# Minibinder design review: a Psychrobacter DUF1285 protein

The target is a DUF1285 domain-containing protein from Psychrobacter, possibly a single domain of it. The binder is a helical minibinder of 79 residues. Every structure and binding outcome here is a computed prediction rather than a measurement.

Target sequence: MSHSEQQQVTISSSLDSLSEFIKQESSDRRGRSIPPLDKWHPERQGEMDMVIKANGEWWHEGGKVSRQSLVDLFATVLWKEGTEQDPEYYLKTPVEKIRITVEDVPFLITEVNLIEQKEQNNSPVIEFITSTGDVVPLDDEHPLEMREYQGEQRPYIEVRFGMKGLISRNVLMHLIKLGELTEEAGQTSLTLRSGGKAYSVTVEN

Starting binder: QEDDEEDELLDEVEEAVEEVKEAIEKARSGDGGSIEALREKLRELFEEVIRKLFRRGALRGILFIVWMFKILYALVENQ

Predicted complex (target, then binder):
């Protein structure tokens, strides 16, 4: 088998996986196509001086990546390994992954919408959008949590594959308007309804 | 104000990102052009971008650019 034929066979099988993922995302949700990262098991690893700052900015070799379309492209292949206490972040393709640095979490939630369901009996879904274009419904698969970062309690949501997004202050203000604040035993809770279910985060007063 | 050759290079890469997005959209609708043609176009652009980086001695950014093309190739090949 020639070298060209072997390369073409490998390339062709990869195309099938992405095509199927795109079709599924188009039928179920808005937003960008996310490839089937969990099916990619690269054998090669490298490192890149890329830092996702706690404020959501991407920096390469000490310079801010100012072109959002390029940041958005890199974000499509973000991958996390390791534990919550010692996370490892990568950019990943089918054949290799490259280690990067993330200061807090890799995603920043900058928009929130209340989405009516096409079936009239279903309750509206709260939908978050990351600064890089991921669309994240509030549901059982995308839990909310409060977590401390550098002495400050902050709200986060699961985005995909164990990677979380920081809910921006503007989005938090909108969530307070959408939900219900209650106070009990020295704690304040925000309860949100999404898809007919209630989801809560709680902080100490 | 001399031309910022890095900005022009990144403009070309951004155009490639948009072309890949459009080609993926066309493939989804069944109105896709040849995937082989898109693949060849990406290869030609990659070679041109790398040649421009090398000519300028701008090797610090090469890993960044190479990974942008690796991601674009992966998206095309996995569409």
């Amino acid at each position: 088998m020639s070298h060209s034929e072997q390369q073409q066979v490998t390339i062709s099988s990869s195309l099938d996986s992405l095509s199927e993922f795109i079709k599924q995302e188009s039928s179920d949700r808005r937003g960008r196509s996310i490839p089937p990262l969990d099916k990619w098991h690269p054998e090669r690893q490298g490192e890149m001086d890329m830092v996702i700052k706690a404020n959501g900015e991407w920096w390469h070799e000490g310079g801010k990546v100012s072109r959002q379309s390029l940041v958005d492209l890199f974000a499509t292949v973000l991958w996390k390994e390791g534990t919550e206490q010692d996370p490892e972040y990568y950019l990943k393709t089918p054949v290799e992954k490259i280690r990067i640095t993330v200061e807090d979490v890799p995603f920043l939630i900058t928009e929130v919408n209340l989405i009516e369901q096409k079936e009239q009996n279903n309750s509206p879904v709260i939908e978050f959008i990351t600064s890089t274009g991921d669309v994240v419904p509030l549901d059982d698969e995308h839990p909310l949590e409060m977590r401390e970062y550098q002495g400050e309690q902050r709200p986060y949501i699961e985005v995909r594959f164990g990677m979380k997004g920081l809910i921006s202050r503007n989005v938090l203000m909108h969530l307070i308007k959408l939900g219900e604040l209650t106070e009990e035993a020295g704690q304040t809770s925000l309860t949100l309804r999404s898809g007919g279910k209630a989801y809560s985060v709680t902080v100490e007063n | 104000q001399e031309d910022d050759e890095e900005d022009e290079l990144l403009d070309e890469v951004e155009e490639a990102v948009e072309e890949v997005k459009e080609a993926i959209e066309k493939a989804r609708s069944g109105d896709g052009g040849s995937i082989e043609a898109l693949r060849e176009k990406l290869r030609e652009l990659f070679e041109e971008v790398i040649r421009k980086l090398f000519r300028r001695g701008a090797l610090r950014g090469i890993l960044f650019i190479v990974w942008m093309f690796k991601i674009l190739y992966a998206l095309v090949e996995n569409q």

The site is a hydrophobic patch including target M48, L70, L73, F74 and I98, with R67 and E96 on its rim. Binder helix 3 covers the patch, while acidic residues on helix 1 pair with target R67. Each step makes swaps in the template, the best design so far, and is judged against it.

## Step 1: E44R and L75N

Binder E44, on helix 2, has no stable contact; L75, on helix 3, rests on target P35. The variant looks like a worse binder than the template in the prediction. No reliable pose emerges. Asparagine may be too polar for the proline ring, though the charge reversal could also contribute.

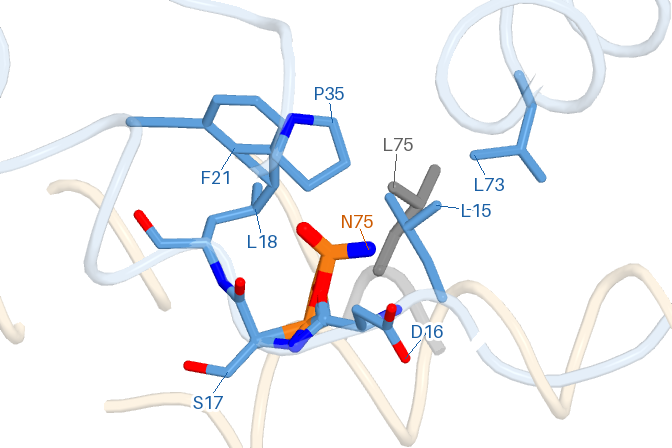
L75N near target L18, F21, P35 and L73, with the old side chain gray, the new one orange and target residues blue. In every panel, a dashed line is a polar contact in that particular model; a bond that most other predictions lack is treated as absent in the text.

## Step 2: A74Q and L75Q

Binder A74 sits against target W40, and L75 against target P35. My guess from the prediction is that the pair greatly weakens binding. The model cannot place the variant confidently, perhaps because polar amides replace neighboring nonpolar contacts.

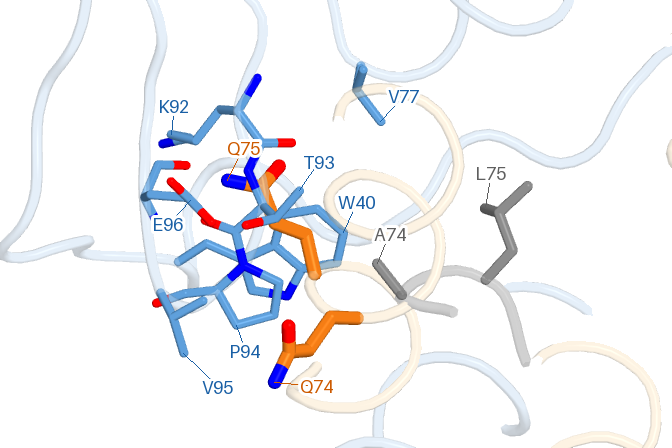
A74Q and L75Q near target W40, V77, T93 and P94.

## Step 3: K70M and L75E

Binder K70 forms a salt bridge with target E96, despite lying near target R44; L75 meets target P35. Relative to the template, the swaps make the predicted interaction much weaker. The pose is uncertain. Methionine cannot keep the salt bridge, and glutamate probably suits a nonpolar contact poorly.

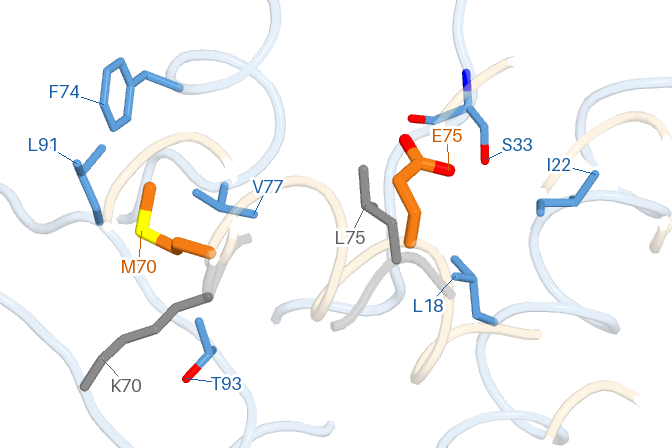
K70M and L75E near target L18, I22, F74 and T93.

## Step 4: E14R and I71Q

Binder E14, on helix 1, pairs with target R67 and hydrogen-bonds to target S69. Binder I71 nestles against target L73, F74 and V77. The model suggests that affinity ends up far lower than before. No dependable pose results. Likely causes are an arginine facing an arginine and an amide in the hydrophobic patch.

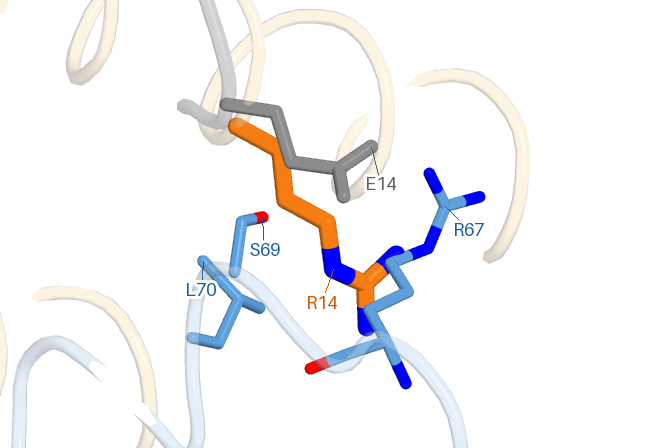
E14R beside target R67, S69 and L70.

## Step 5: E2W and A74V

Binder E2, at the start of helix 1, makes no lasting contact, and A74 touches target W40. This variant is predicted to be a much better binder and becomes the template. W2 only grazes target H60, while V74 reaches target I22, P35, W40 and T93. Binder F54 also gains target Q7 and Q8. Valine plausibly fills nonpolar space that alanine leaves empty, but neither swap is tested alone.

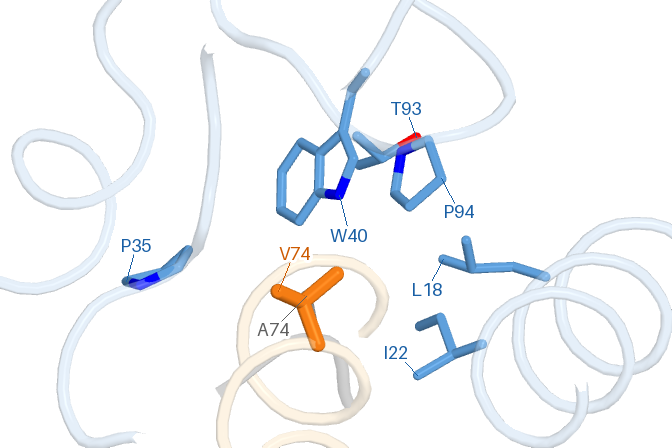
A74V among target I22, P35, W40 and T93.

## Step 6: E44R and L75N

This pair returns on the new template, where binder E44 is still free and L75 still meets target P35. I expect it to weaken binding sharply. Neither new residue holds a contact, the pose moves, and binder R28 and R60 leave target S33 and E61. The leucine may help seat the end of helix 3.

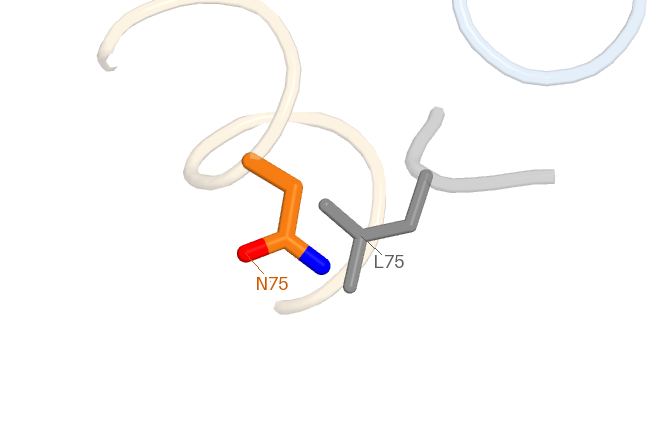
L75N, with no target residue near enough to be drawn.

## Step 7: I50Y and W67M

Binder I50, on helix 2, brushes target Q8. Binder W67, on helix 3, lies against target M48, L91 to T93 and E96 to I98. The swaps make the modelled interaction far weaker than the template's. No convincing pose is found. Losing the broad indole ring is the likelier cause, although tyrosine's added bulk may matter too.

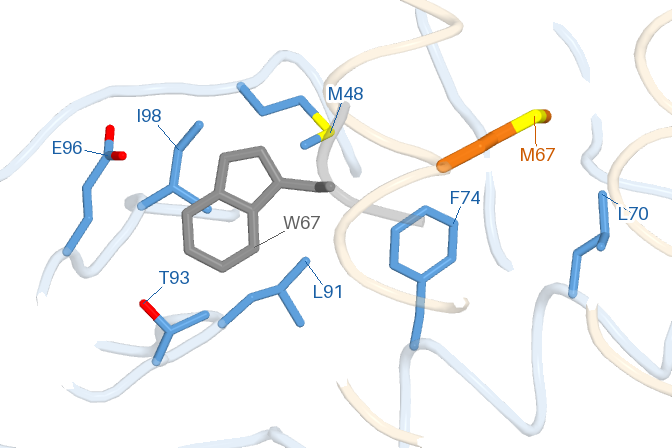
W67M near target M48, L91, T93, E96 and I98.

## Step 8: F54Q and Q79R

Binder F54, on helix 2, covers target S4, Q7, Q8 and I11. The binder's terminal Q79 hydrogen-bonds to the backbone of target G31 and R32. The model suggests lower affinity than before. Q54 just skims target L15, R79 bonds backbone to backbone with target R30, and binder F46 trades target I11 for L18. The new arrangement apparently does not repay the lost phenyl packing.

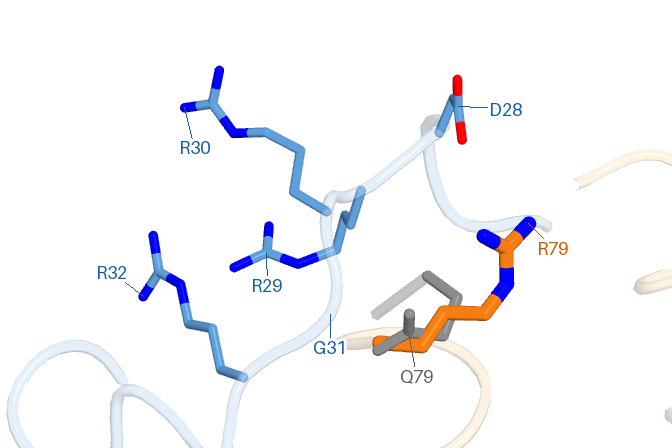
Q79R beside the target stretch from D28 to R32.

## Step 9: L10Q and L63I

Binder L10, on helix 1, leans on target R67; L63, on helix 3, contacts target M48 and I98. In the model, this looks like a much worse binder. Q10 hydrogen-bonds to the backbone of target K64 and S66 and packs against target V65, R67 and L70. However, I63 keeps only target M48, and binder E14 loses its packing on target S69. Isoleucine's branching close to the backbone may fit poorly here, outweighing the new bonds.

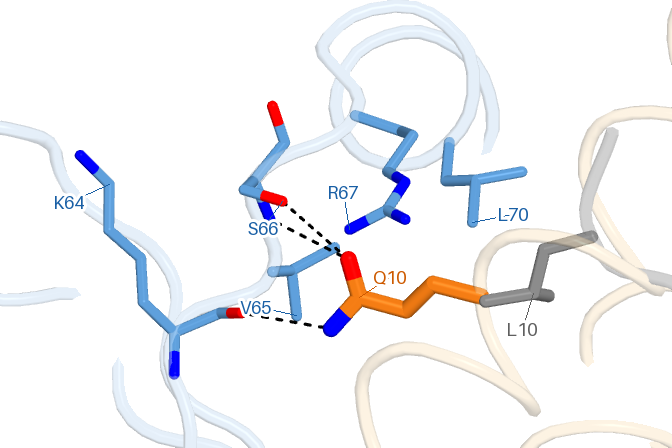
L10Q beside target K64, V65, S66, R67 and L70.

## Step 10: F46L and F54W

On binder helix 2, F46 touches target I11 and L15, and F54 spans target S4, Q7, Q8 and I11. The pair is expected to weaken binding. L46 keeps the same partners, while W54 lies on target H3, S4 and Q7, away from I11. Both remain hydrophobic, so the loss may come from shape.

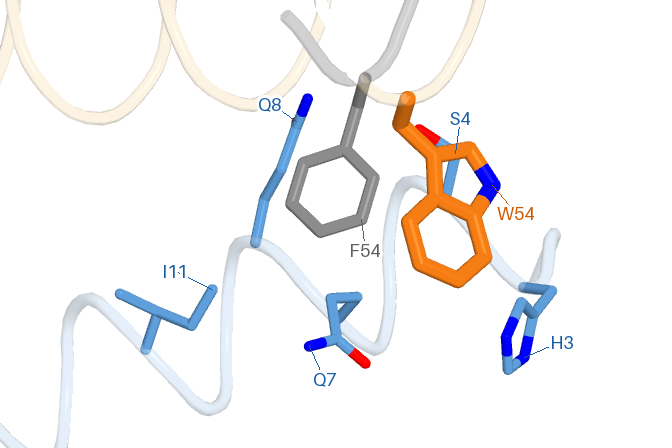
F54W near target H3, S4, Q7, Q8 and I11.

## Step 11: W67N and Y73A

Binder W67 lies across the target strands around L91 and I98, and Y73, also on helix 3, contacts target L15 and S19. Compared with the template, the computed interaction is much weaker. The binder has no trustworthy placement. Both swaps remove aromatic surface, and this second replacement of W67 supports the idea that its ring is an anchor.

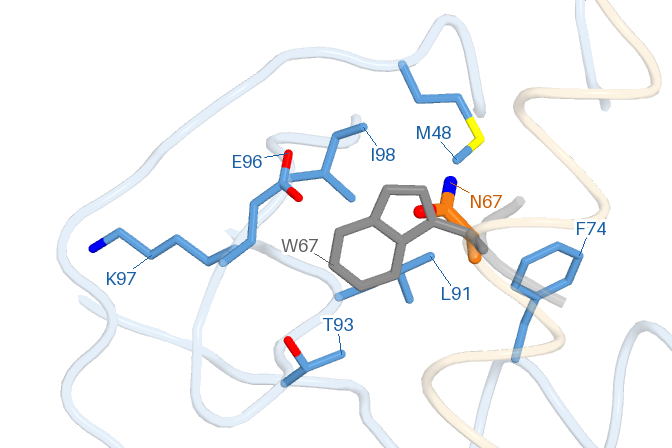
W67N near target M48, L91, T93 and I98.

## Step 12: L10H and E14D

Binder L10 and E14 both touch target R67, with E14 supplying a salt bridge and a hydrogen bond to target S69. The model puts affinity far below the template's. The pose changes: H10 grazes target S14, D14 hydrogen-bonds to it, and binder D7 and D11 lose their salt bridges to target R67. Aspartate may keep the charge but lack the reach, or histidine may disturb the cluster.

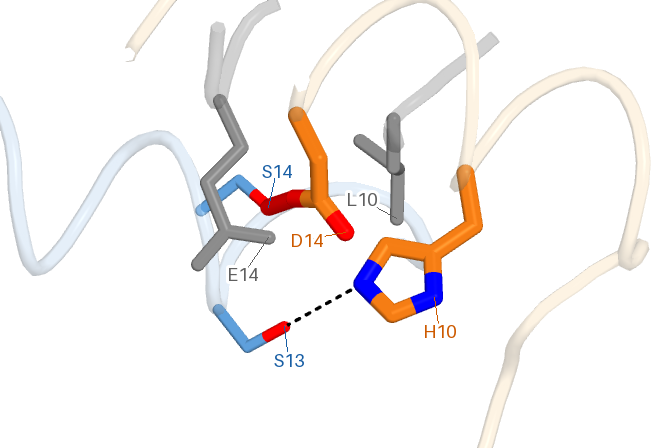
E14D and L10H near target S13 and S14.

## Step 13: E14W and F46Q

Binder E14 engages target R67 and S69, and F46 lies on target I11 and L15. The prediction points to a far worse binder. In a shifted pose, W14 merely packs against target S69, Q46 holds no contact, and binder L10 leaves target R67. Losing both a charge pair and a hydrophobic contact probably explains it.

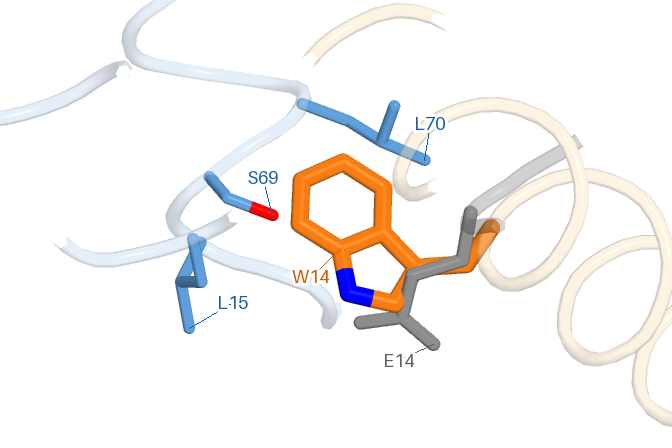
E14W near target L15, S69 and L70.

## Step 14: D11Q and L75V

Binder D11, on helix 1, forms a salt bridge with target R67, and L75 rests on target P35. My expectation is that binding weakens greatly. Q11 hardly reaches target R67, and V75 only skims target L73 and T76. The neutral amide cannot replace the charge, and valine, though nonpolar, may be too short.

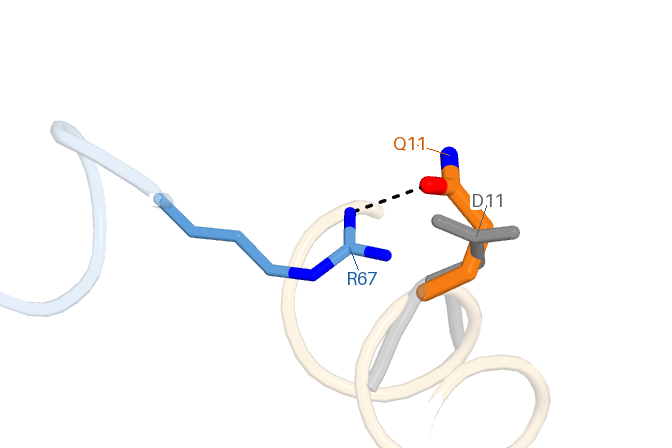
D11Q beside target R67.

## Step 15: F46K and L72I

Binder F46 contacts target I11 and L15; L72, on helix 3, contacts target L73. The swaps leave the predicted interaction much weaker than the template's. I72 retains its partner, but K46 finds none and the pose shifts. Lysine, like glutamine before it, seems a poor match for this nonpolar surface, though I72 may share the cost.

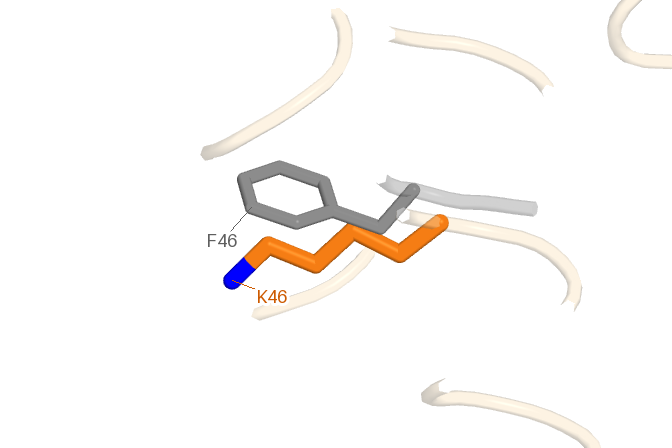
F46K, with no target residue within drawing range.

## Step 16: Y73R and E77K

Binder Y73 packs against target L15 and S19, and E77, further along helix 3, against target I22 and K23. The model suggests a steep fall in affinity. It settles on no clear pose. Lost aromatic packing and a new positive charge near target K23 are both plausible causes.

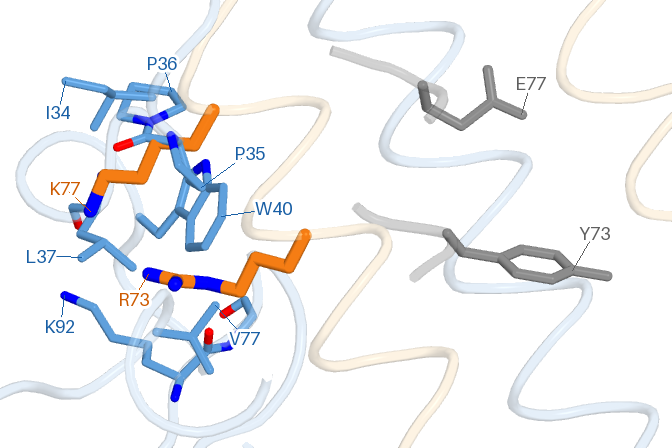
Y73R and E77K near target P35, L37, W40 and K92.

## Step 17: E6F and L10Q

On binder helix 1, E6 has no persistent contact and L10 leans on target R67. The variant looks like a better binder in the model and becomes the template. The pose shifts, with F6 lying against target H60 and G63 to V65. Q10 hydrogen-bonds to the backbone of target K64, S66 and R67, and binder W2 to that of target H60 and E61.

Ring packing and amide hydrogen bonds probably complement each other on this loop. L10Q also appears in step 9, so the difference lies in adding F6, keeping binder L63, or both.

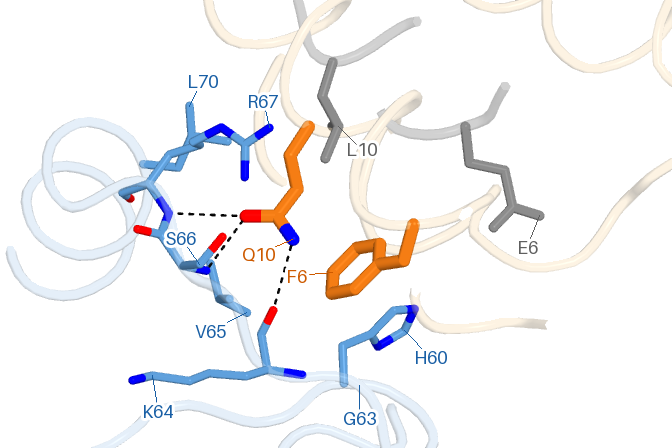
E6F and L10Q along target H60, G63, K64, V65, S66 and R67.

## Step 18: E44R and L75N

Binder E44 remains free, and L75 now only brushes target L73. The pair is predicted to weaken binding severely, and it yields no reliable pose. Such light contacts do not explain the loss. The leucine may support the binder's own fold, or R44 may be harmful; these swaps are never separated.

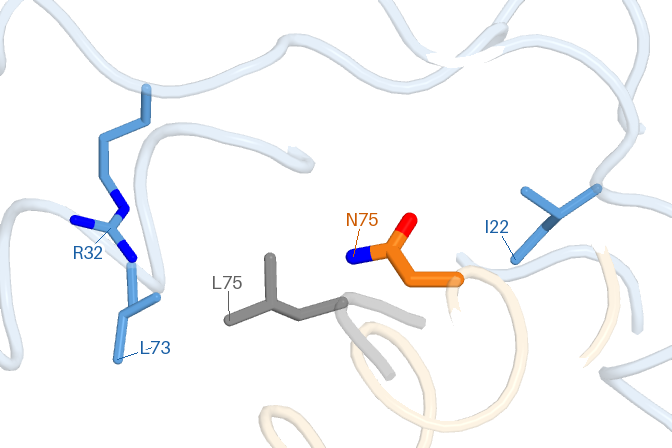
L75N near target I22, R32 and L73.

## The final design

The best design is the step 17 variant, which carries E2W, E6F, L10Q and A74V. It is predicted to bind far better than the start, with a confidently modelled interface.

Final binder: QWDDEFDELQDEVEEAVEEVKEAIEKARSGDGGSIEALREKLRELFEEVIRKLFRRGALRGILFIVWMFKILYVLVENQ

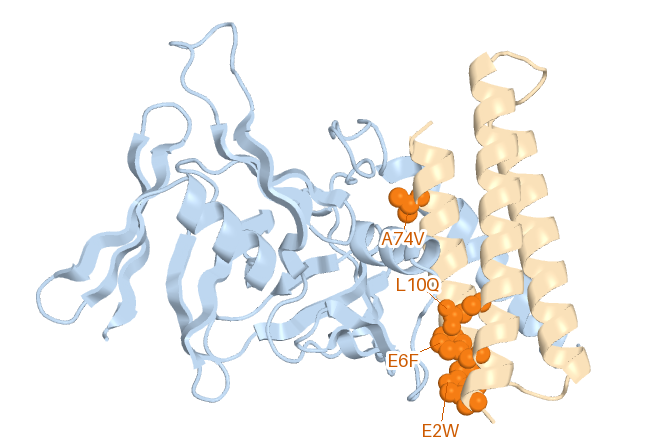
The final complex, with the target pale blue, the binder pale orange and side chains changed from the start as orange spheres.

## What this target wants

The predictions favor a nonpolar face on binder helix 3. W67 lies on the target strands around L91 and I98, while L63, F64, M68 and I71 cover the patch formed by target M48, M50, L70, L73, F74 and V77. At the edges, compact V74 meets target W40, and binder K70 pairs with target E96.

On binder helix 1, they favor acids at 7, 11 and 14 around target R67, with glutamate at 14. Aromatics at 2 and 6 and glutamine at 10 suit the target stretch from H60 to R67, combining packing with hydrogen bonds to its backbone.

Designs fare worse in the model when they shrink binder W67, disturb the acidic cluster, or put polar residues at binder 71 or 74. Every variant replacing binder F46, F54, Y73 or L75 also loses ground, although these are not principal contacts in the final pose. Because all swaps come in pairs, these preferences for single positions remain inferences.